The target was an IS110 family transposase from Desulfobacteraceae, possibly just one domain of it. The site comprised a patch of beta strands bordered by helices and loops, and the binder was a nanobody.

Target sequence: MEKNNITIGMDLGDQSHIVVVLDKTGEEIEMGSIRNTENSLRKFFSRYKSPTVAIEAGTHSPWISRLLNEIGCTVYVGNPRKLRIIWDSYEKSDKRDARILAMVCRVEPRLL

Starting nanobody: QVQLQESGGGLVQAGGSLRVSCAASGRTISDYNMAWFRQAPGKEREFLAAMFWDGFTYYGDSVRGRFTISRDYAKNSVDLQLDGLRPEDTAVYYCAAGEIDRPVTSPSSVDYWGQGTQVTVSS

A model of the two together, with the target as the first chain:
Amino acid sequence: MEKNNITIGMDLGDQSHIVVVLDKTGEEIEMGSIRNTENSLRKFFSRYKSPTVAIEAGTHSPWISRLLNEIGCTVYVGNPRKLRIIWDSYEKSDKRDARILAMVCRVEPRLL
Amino acid sequence: QVQLQESGGGLVQAGGSLRVSCAASGRTISDYNMAWFRQAPGKEREFLAAMFWDGFTYYGDSVRGRFTISRDYAKNSVDLQLDGLRPEDTAVYYCAAGEIDRPVTSPSSVDYWGQGTQVTVSS
């Protein structure tokens, strides 16, 4: 699919990660649930050319950010709880957190 | 490898409900991301709902709040409950499966399709 200006938000879990993919216009075009393994992350992100990825800070974010950088992603690490306060979030869910990360990454990554 | 067979389509009046079912054979549904799409005449296939391998569910904007995806491991099936049906919901409804760790929410990411079941909503 179109690969320039792809932004991806990823809400990290112990078993799996929820991802939301936005196109260059900010429209949600894909989402997924990825196993928490290096091989699965490589498989998922290989579909995109040099995407910008925002991930949740936590236990897995250091090794995941290193892996994503290795494969050519631009990675930001942020805290979706802080962003929910700013965006007046109405529901907590893993998909909402991933979507918030992707949206902020697309618009103003320095807030991460 | 996995074969998908939809059932439960038919004719229903506007405001009514219908349950479509997707029976999988050859492999267990827990090995896949499962989804429902629909295609109205002259339109592209539209994503409706997904049941990911880990139980996470996701719904397209046009059907959120009206349709409910569920799975039954004993029957090896994934169902879509269609509530509040409108004439605009008239379409062929397709079951879809995708490999784990890949998206299943766009037609190009689907690995296996069912044959489809017709749902017709009369006014």

All structures were modelled, and each verdict on binding came from computation rather than measurement. Numbering runs sequentially along each chain, with no antibody scheme.

The first candidate changed the nanobody's W to F at position 53 in CDR2 and I to L at position 100 in CDR3. The starting design had no reliable pose from which to read contacts. This candidate ranked higher and became the running best. F53 lay against target S33 and R35, and L100 also met R35. Either substitution could have improved the fit around that arginine.

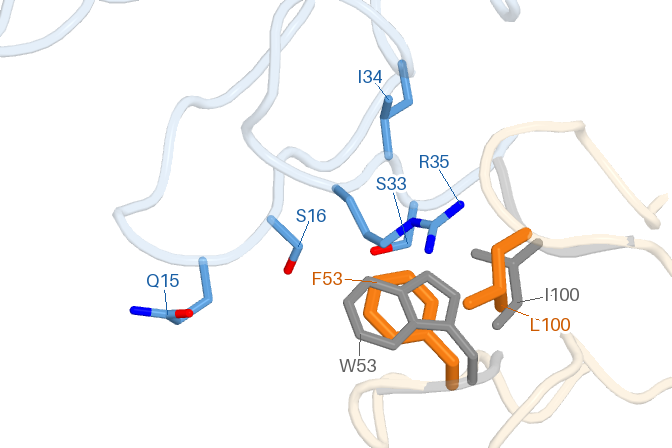
W to F at 53 and I to L at 100 near target S33 and R35, with old side chains gray, new ones orange and target residues blue. Here and below, any dashes link polar atoms that lie close in one sampled model; some don't hold up in repeat predictions, and the text doesn't count them.

Next came D to Y at position 54 and F to Y at position 56, both in CDR2. D54 had hydrogen-bonded to target S16 and S33, while F56 touched I18, M31 and K95. The pair ranked far lower, with no dependable pose. Replacing a small hydrogen-bond acceptor with a bulky ring at 54 was a plausible cause, though not isolated.

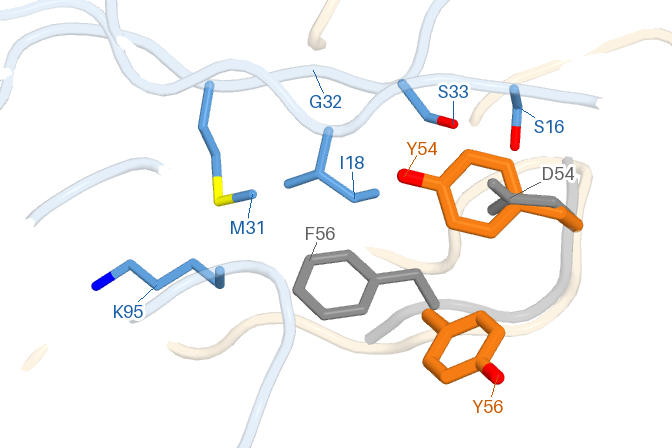
Tyrosines at 54 and 56, overlaid on the earlier pose near target S16, I18, S33 and K95.

F to G at position 52 removed a CDR2 ring that had rested on target M31, G32 and S33. Predicted affinity was higher, and the glycine was kept. It only grazed S33, but binder N33 gained a hydrogen bond to that residue's backbone, F53 reached target I34, and L100 formed a backbone-to-backbone hydrogen bond with R35. Binder D101 lost its contacts with I34 and R35, including a salt bridge. Removing bulk probably let the loops settle against the strand.

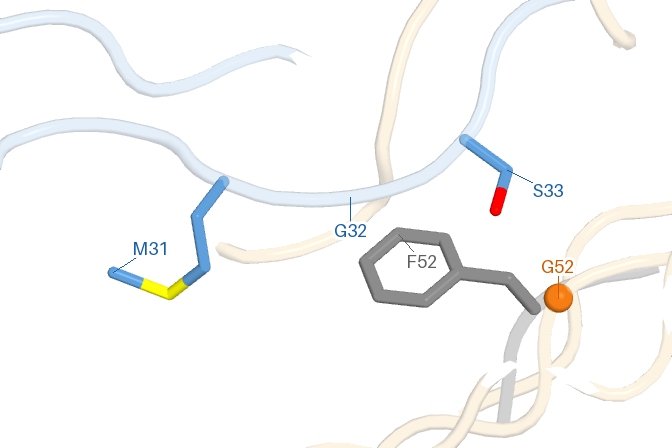
F to G at 52 beside target M31, G32 and S33.

In CDR3, D to E at position 101 was paired with S to T at position 109. D101 had sat against target helix residues S40 and K43, and S109 had brushed E30. The candidate came out far behind in the prediction and could not be placed reliably. Both substitutions preserved charge, so side-chain length or shape may have mattered.

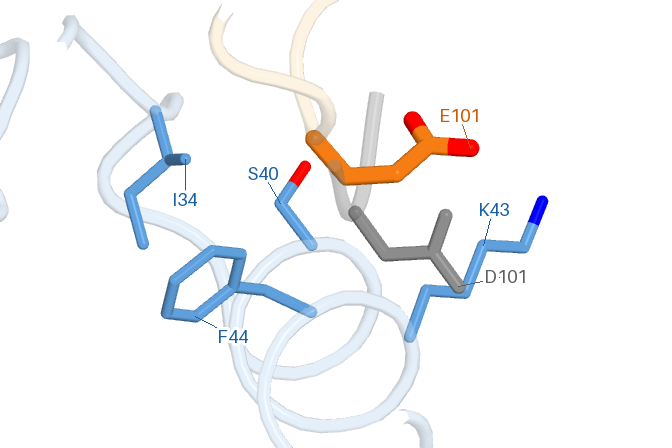
D to E at 101 near target S40, K43 and F44.

Another candidate combined D to A at position 54 with P to S at position 103 in CDR3. D54 had bonded to the two target serines, and P103 had nestled against V19, M31, G32 and F44. This was a much poorer predicted binder, without a convincing pose. Lost hydrogen bonds, reduced nonpolar packing or both could have been responsible.

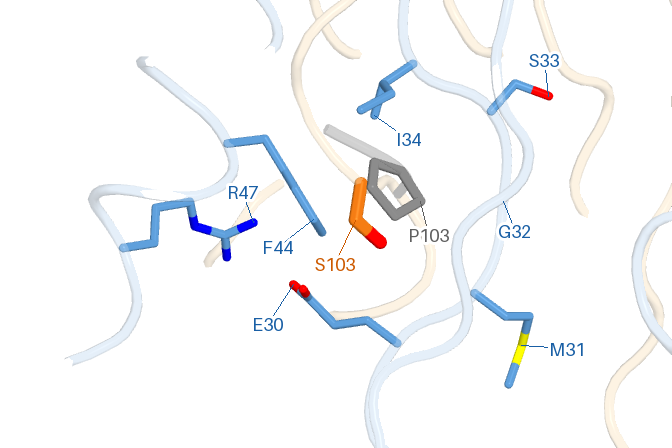
P to S at 103, overlaid on the earlier pose near target M31, G32 and F44.

G to E at position 52 put a side chain where glycine had skimmed target S33. The design ranked far lower, and no trustworthy pose emerged. Since glycine had also beaten phenylalanine, there seemed to be little room here.

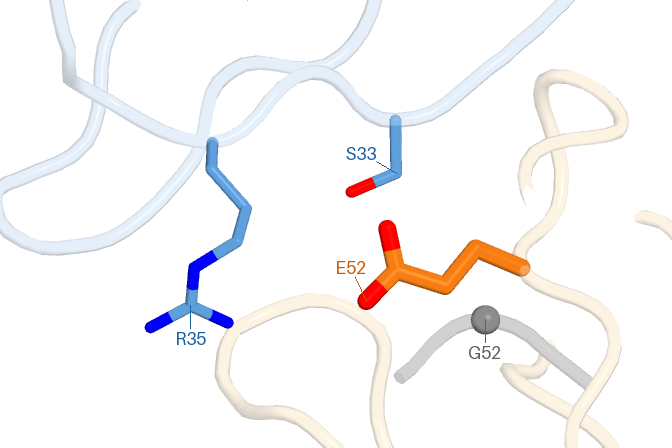
G to E at 52 beside target S33 and R35.

R to A at position 102 came with P to A at position 103. In CDR3, R102 had touched target R47 despite their shared positive charge, and P103 had covered the patch around M31 and F44. Predicted affinity was far lower, and the pose was uncertain. Any relief from repulsion was apparently outweighed, perhaps by lost packing.

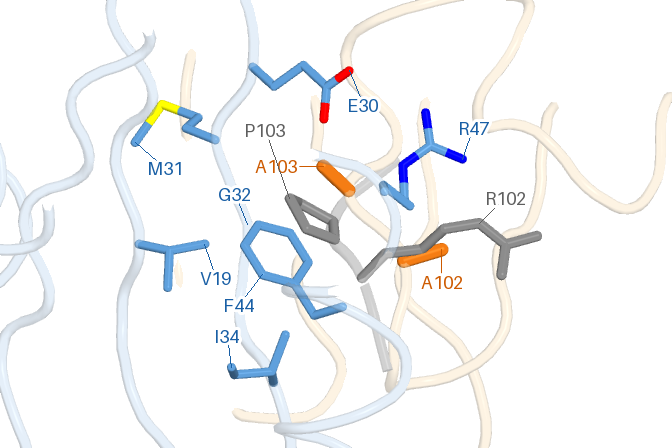
Alanines at 102 and 103 near target M31, F44 and R47.

F to W at position 53 restored the original residue where phenylalanine had contacted target S16, S33, I34 and R35. The candidate was predicted to bind much more weakly. Tryptophan kept S16 and R35 and added Q15, but lost S33 and I34, suggesting that the larger ring fitted less closely along the strand.

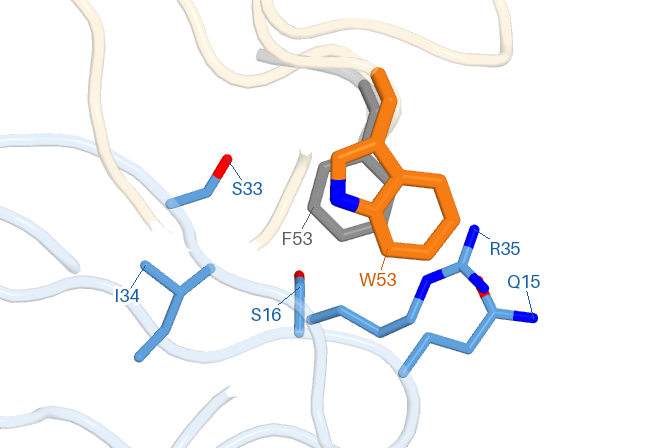
F to W at 53 among target Q15, S16, S33, I34 and R35.

S to W at position 109 enlarged a residue that had hardly reached target E30. It ranked about level, so the running best stood. W109 hydrogen-bonded to E30 and lay against E30 and R47, while binder T105 and S106 also gained bonds to E30. The contacts did not explain the lack of improvement.

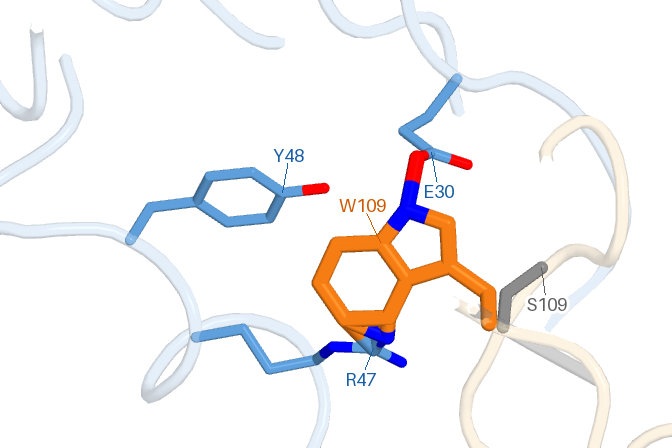
S to W at 109 near target E30, R47 and Y48.

F to Y at position 56 was then paired with S to E at position 108 in CDR3. F56 had touched target I18 and K95, while S108 had no consistent partner. The pair came out ahead in the prediction, and both were carried forward. Y56 met I18 and D94, and E108 still lacked a steady contact. A hydroxyl may have suited this polar edge, though neither substitution was isolated. The result also pointed to position 54 as the likelier problem in the earlier double-tyrosine candidate.

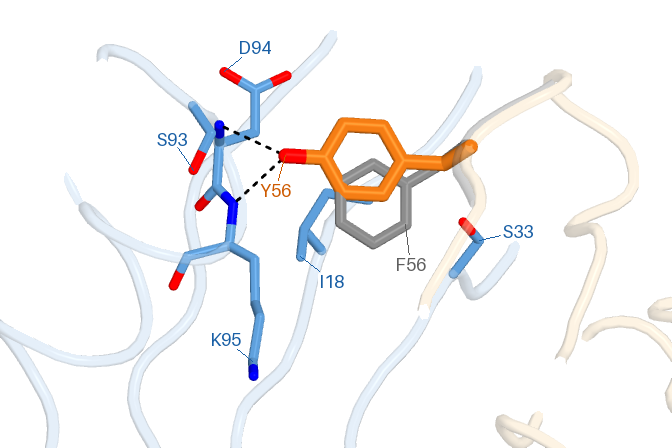
F to Y at 56 near target I18, D94 and K95.

The next candidate carried F to W at position 53 and Y to R at position 56. F53 had spanned target S16 and S33 through R35, and Y56 had met I18 and D94. It ranked lower. W53 again traded S33 and I34 for Q15, and R56 retained only I18, although binder S106 gained a hydrogen bond to E30. Arginine formed no salt bridge with D94, but the tryptophan alone might have explained the decline.

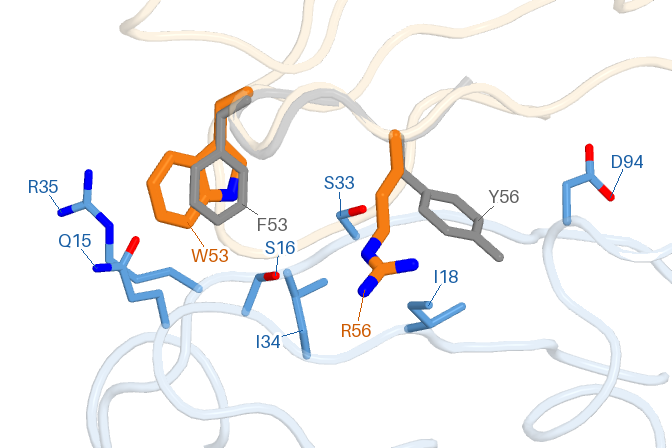
F to W at 53 and Y to R at 56 near target S16, I18, R35 and D94.

P to T at position 103 replaced the ring lying on target V19, M31, G32 and F44. This design was predicted to bind more tightly and became the running best. Threonine gave up V19, kept the other partners, and both touched and hydrogen-bonded to E30. Binder framework residue F47 also reached M31, and Y58 in CDR2 bonded to the S33 backbone. Threonine's methyl and hydroxyl groups likely suited a nonpolar patch with an acidic rim.

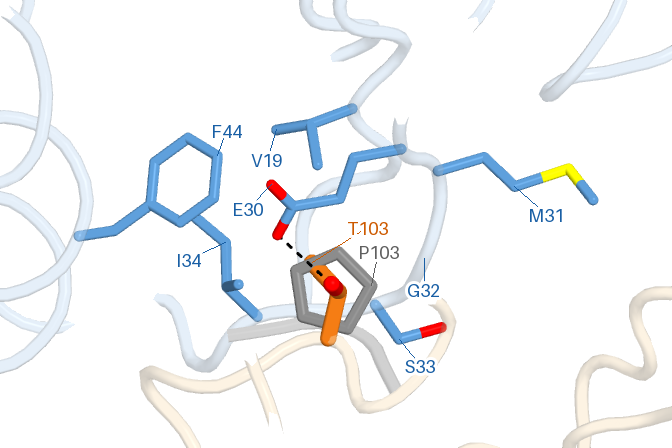
P to T at 103 among target V19, E30, M31 and F44.

S to G at position 106 removed a CDR3 side chain in faint contact with target I29 and E30. Predicted affinity was essentially unchanged, and serine stayed. Glycine made no persistent contact, suggesting that this position contributed little.

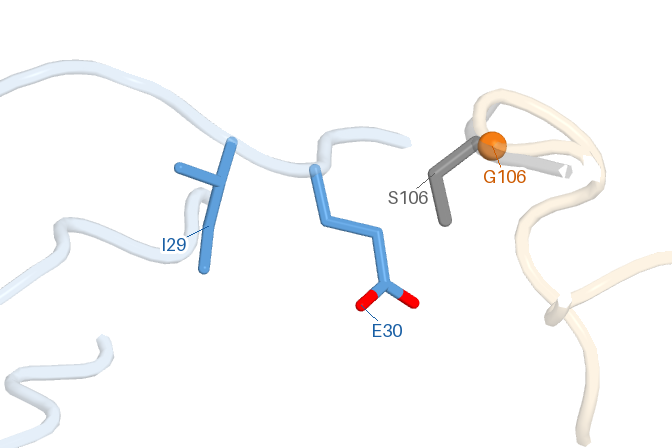
S to G at 106 beside target I29 and E30.

D to S at position 54 accompanied Y to H at position 58. D54 had bonded to target S16 and S33, while Y58 had covered M31 and G32 and bonded to both the backbone and side chain of S33. The candidate fell far behind in the prediction, with no reliable placement. The shorter replacements may have failed to sustain the hydrogen bonds around S33.

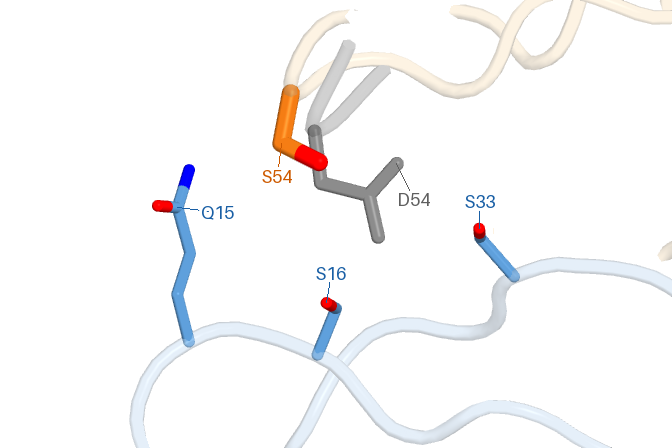
D to S at 54, overlaid on the earlier pose near target Q15, S16 and S33.

F to I at position 53 was tried with D to W at position 101. F53 had lain across the target strands, while D101 had touched S40 and K43 and held R47 through a salt bridge and a backbone hydrogen bond. The result was a far poorer predicted binder whose pose was unresolved. Losing an acid beside a basic helix probably hurt, although losing the flat ring at 53 could have too.

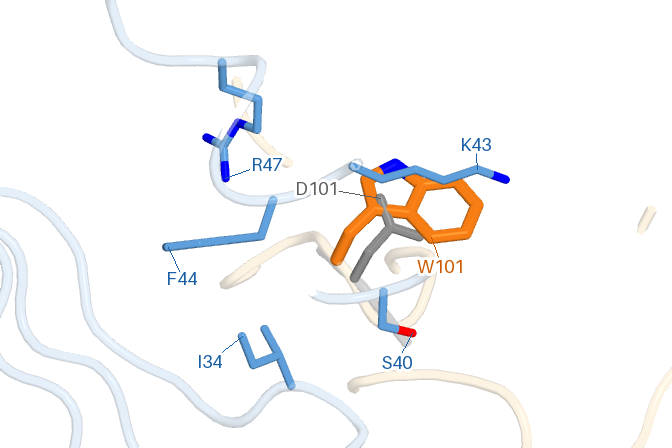
D to W at 101 near target S40, K43 and R47.

F to W at position 53 was also combined with T to P at position 103. F53 had contacted target S16 and S33 through R35, and T103 had bonded to E30 beside the nonpolar patch. This candidate ranked far lower. W53 again lost S33 and I34, and proline regained V19 but lacked the E30 bond. Binder F47 left M31 and Y58 lost its bonds to S33, while S109 gained bonds to E30 and R47. Both reversions likely contributed, given their separate comparisons.

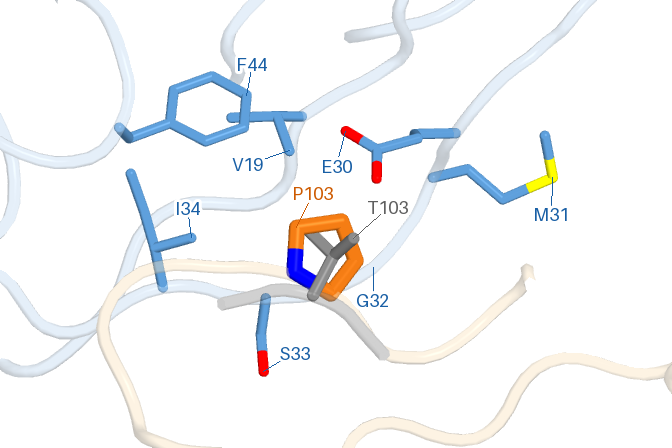
T to P at 103 near target V19, E30, M31 and F44.

The overall best design carried G52, F53, Y56, L100, T103 and E108, and it ranked far higher than the start, with a confidently modelled interface.

Its sequence: QVQLQESGGGLVQAGGSLRVSCAASGRTISDYNMAWFRQAPGKEREFLAAMGFDGYTYYGDSVRGRFTISRDYAKNSVDLQLDGLRPEDTAVYYCAAGELDRTVTSPESVDYWGQGTQVTVSS

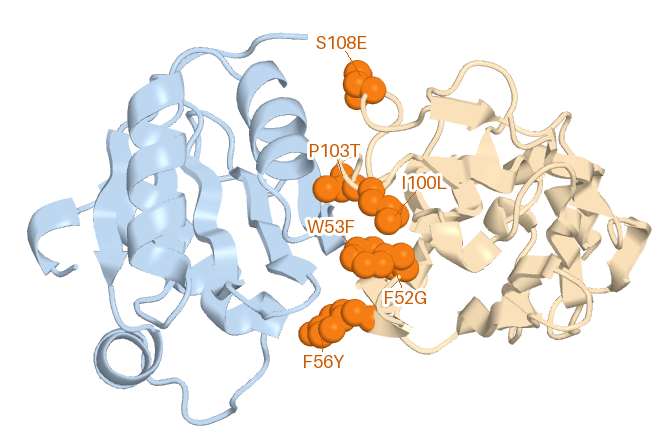
The final complex, with the target pale blue, the binder pale orange and side chains that differ from the start as orange spheres.

The predictions favored a binder that closely followed the target strand from E30 to R35. On the binder, that meant glycine at 52 for room, phenylalanine at 53 for packing, and hydrogen bonds to target S33 from N33, D54 and Y58. L100 paired its backbone with target R35, T103 combined nonpolar contact with a bond to E30, and F47 and T105 lay against M31. At the flanks, the favored design set D101 against the basic helix and Y56 against target I18, D94 and K95, while E108 touched M1 in the final model.

The clearest things to avoid were large side chains at 52 and tryptophan at 53. Every candidate that replaced D54, Y58, D101 or R102, or put serine or alanine at 103, also ranked far lower, though always with a second substitution present. Extra contacts from a bulky residue at 109 brought no predicted gain.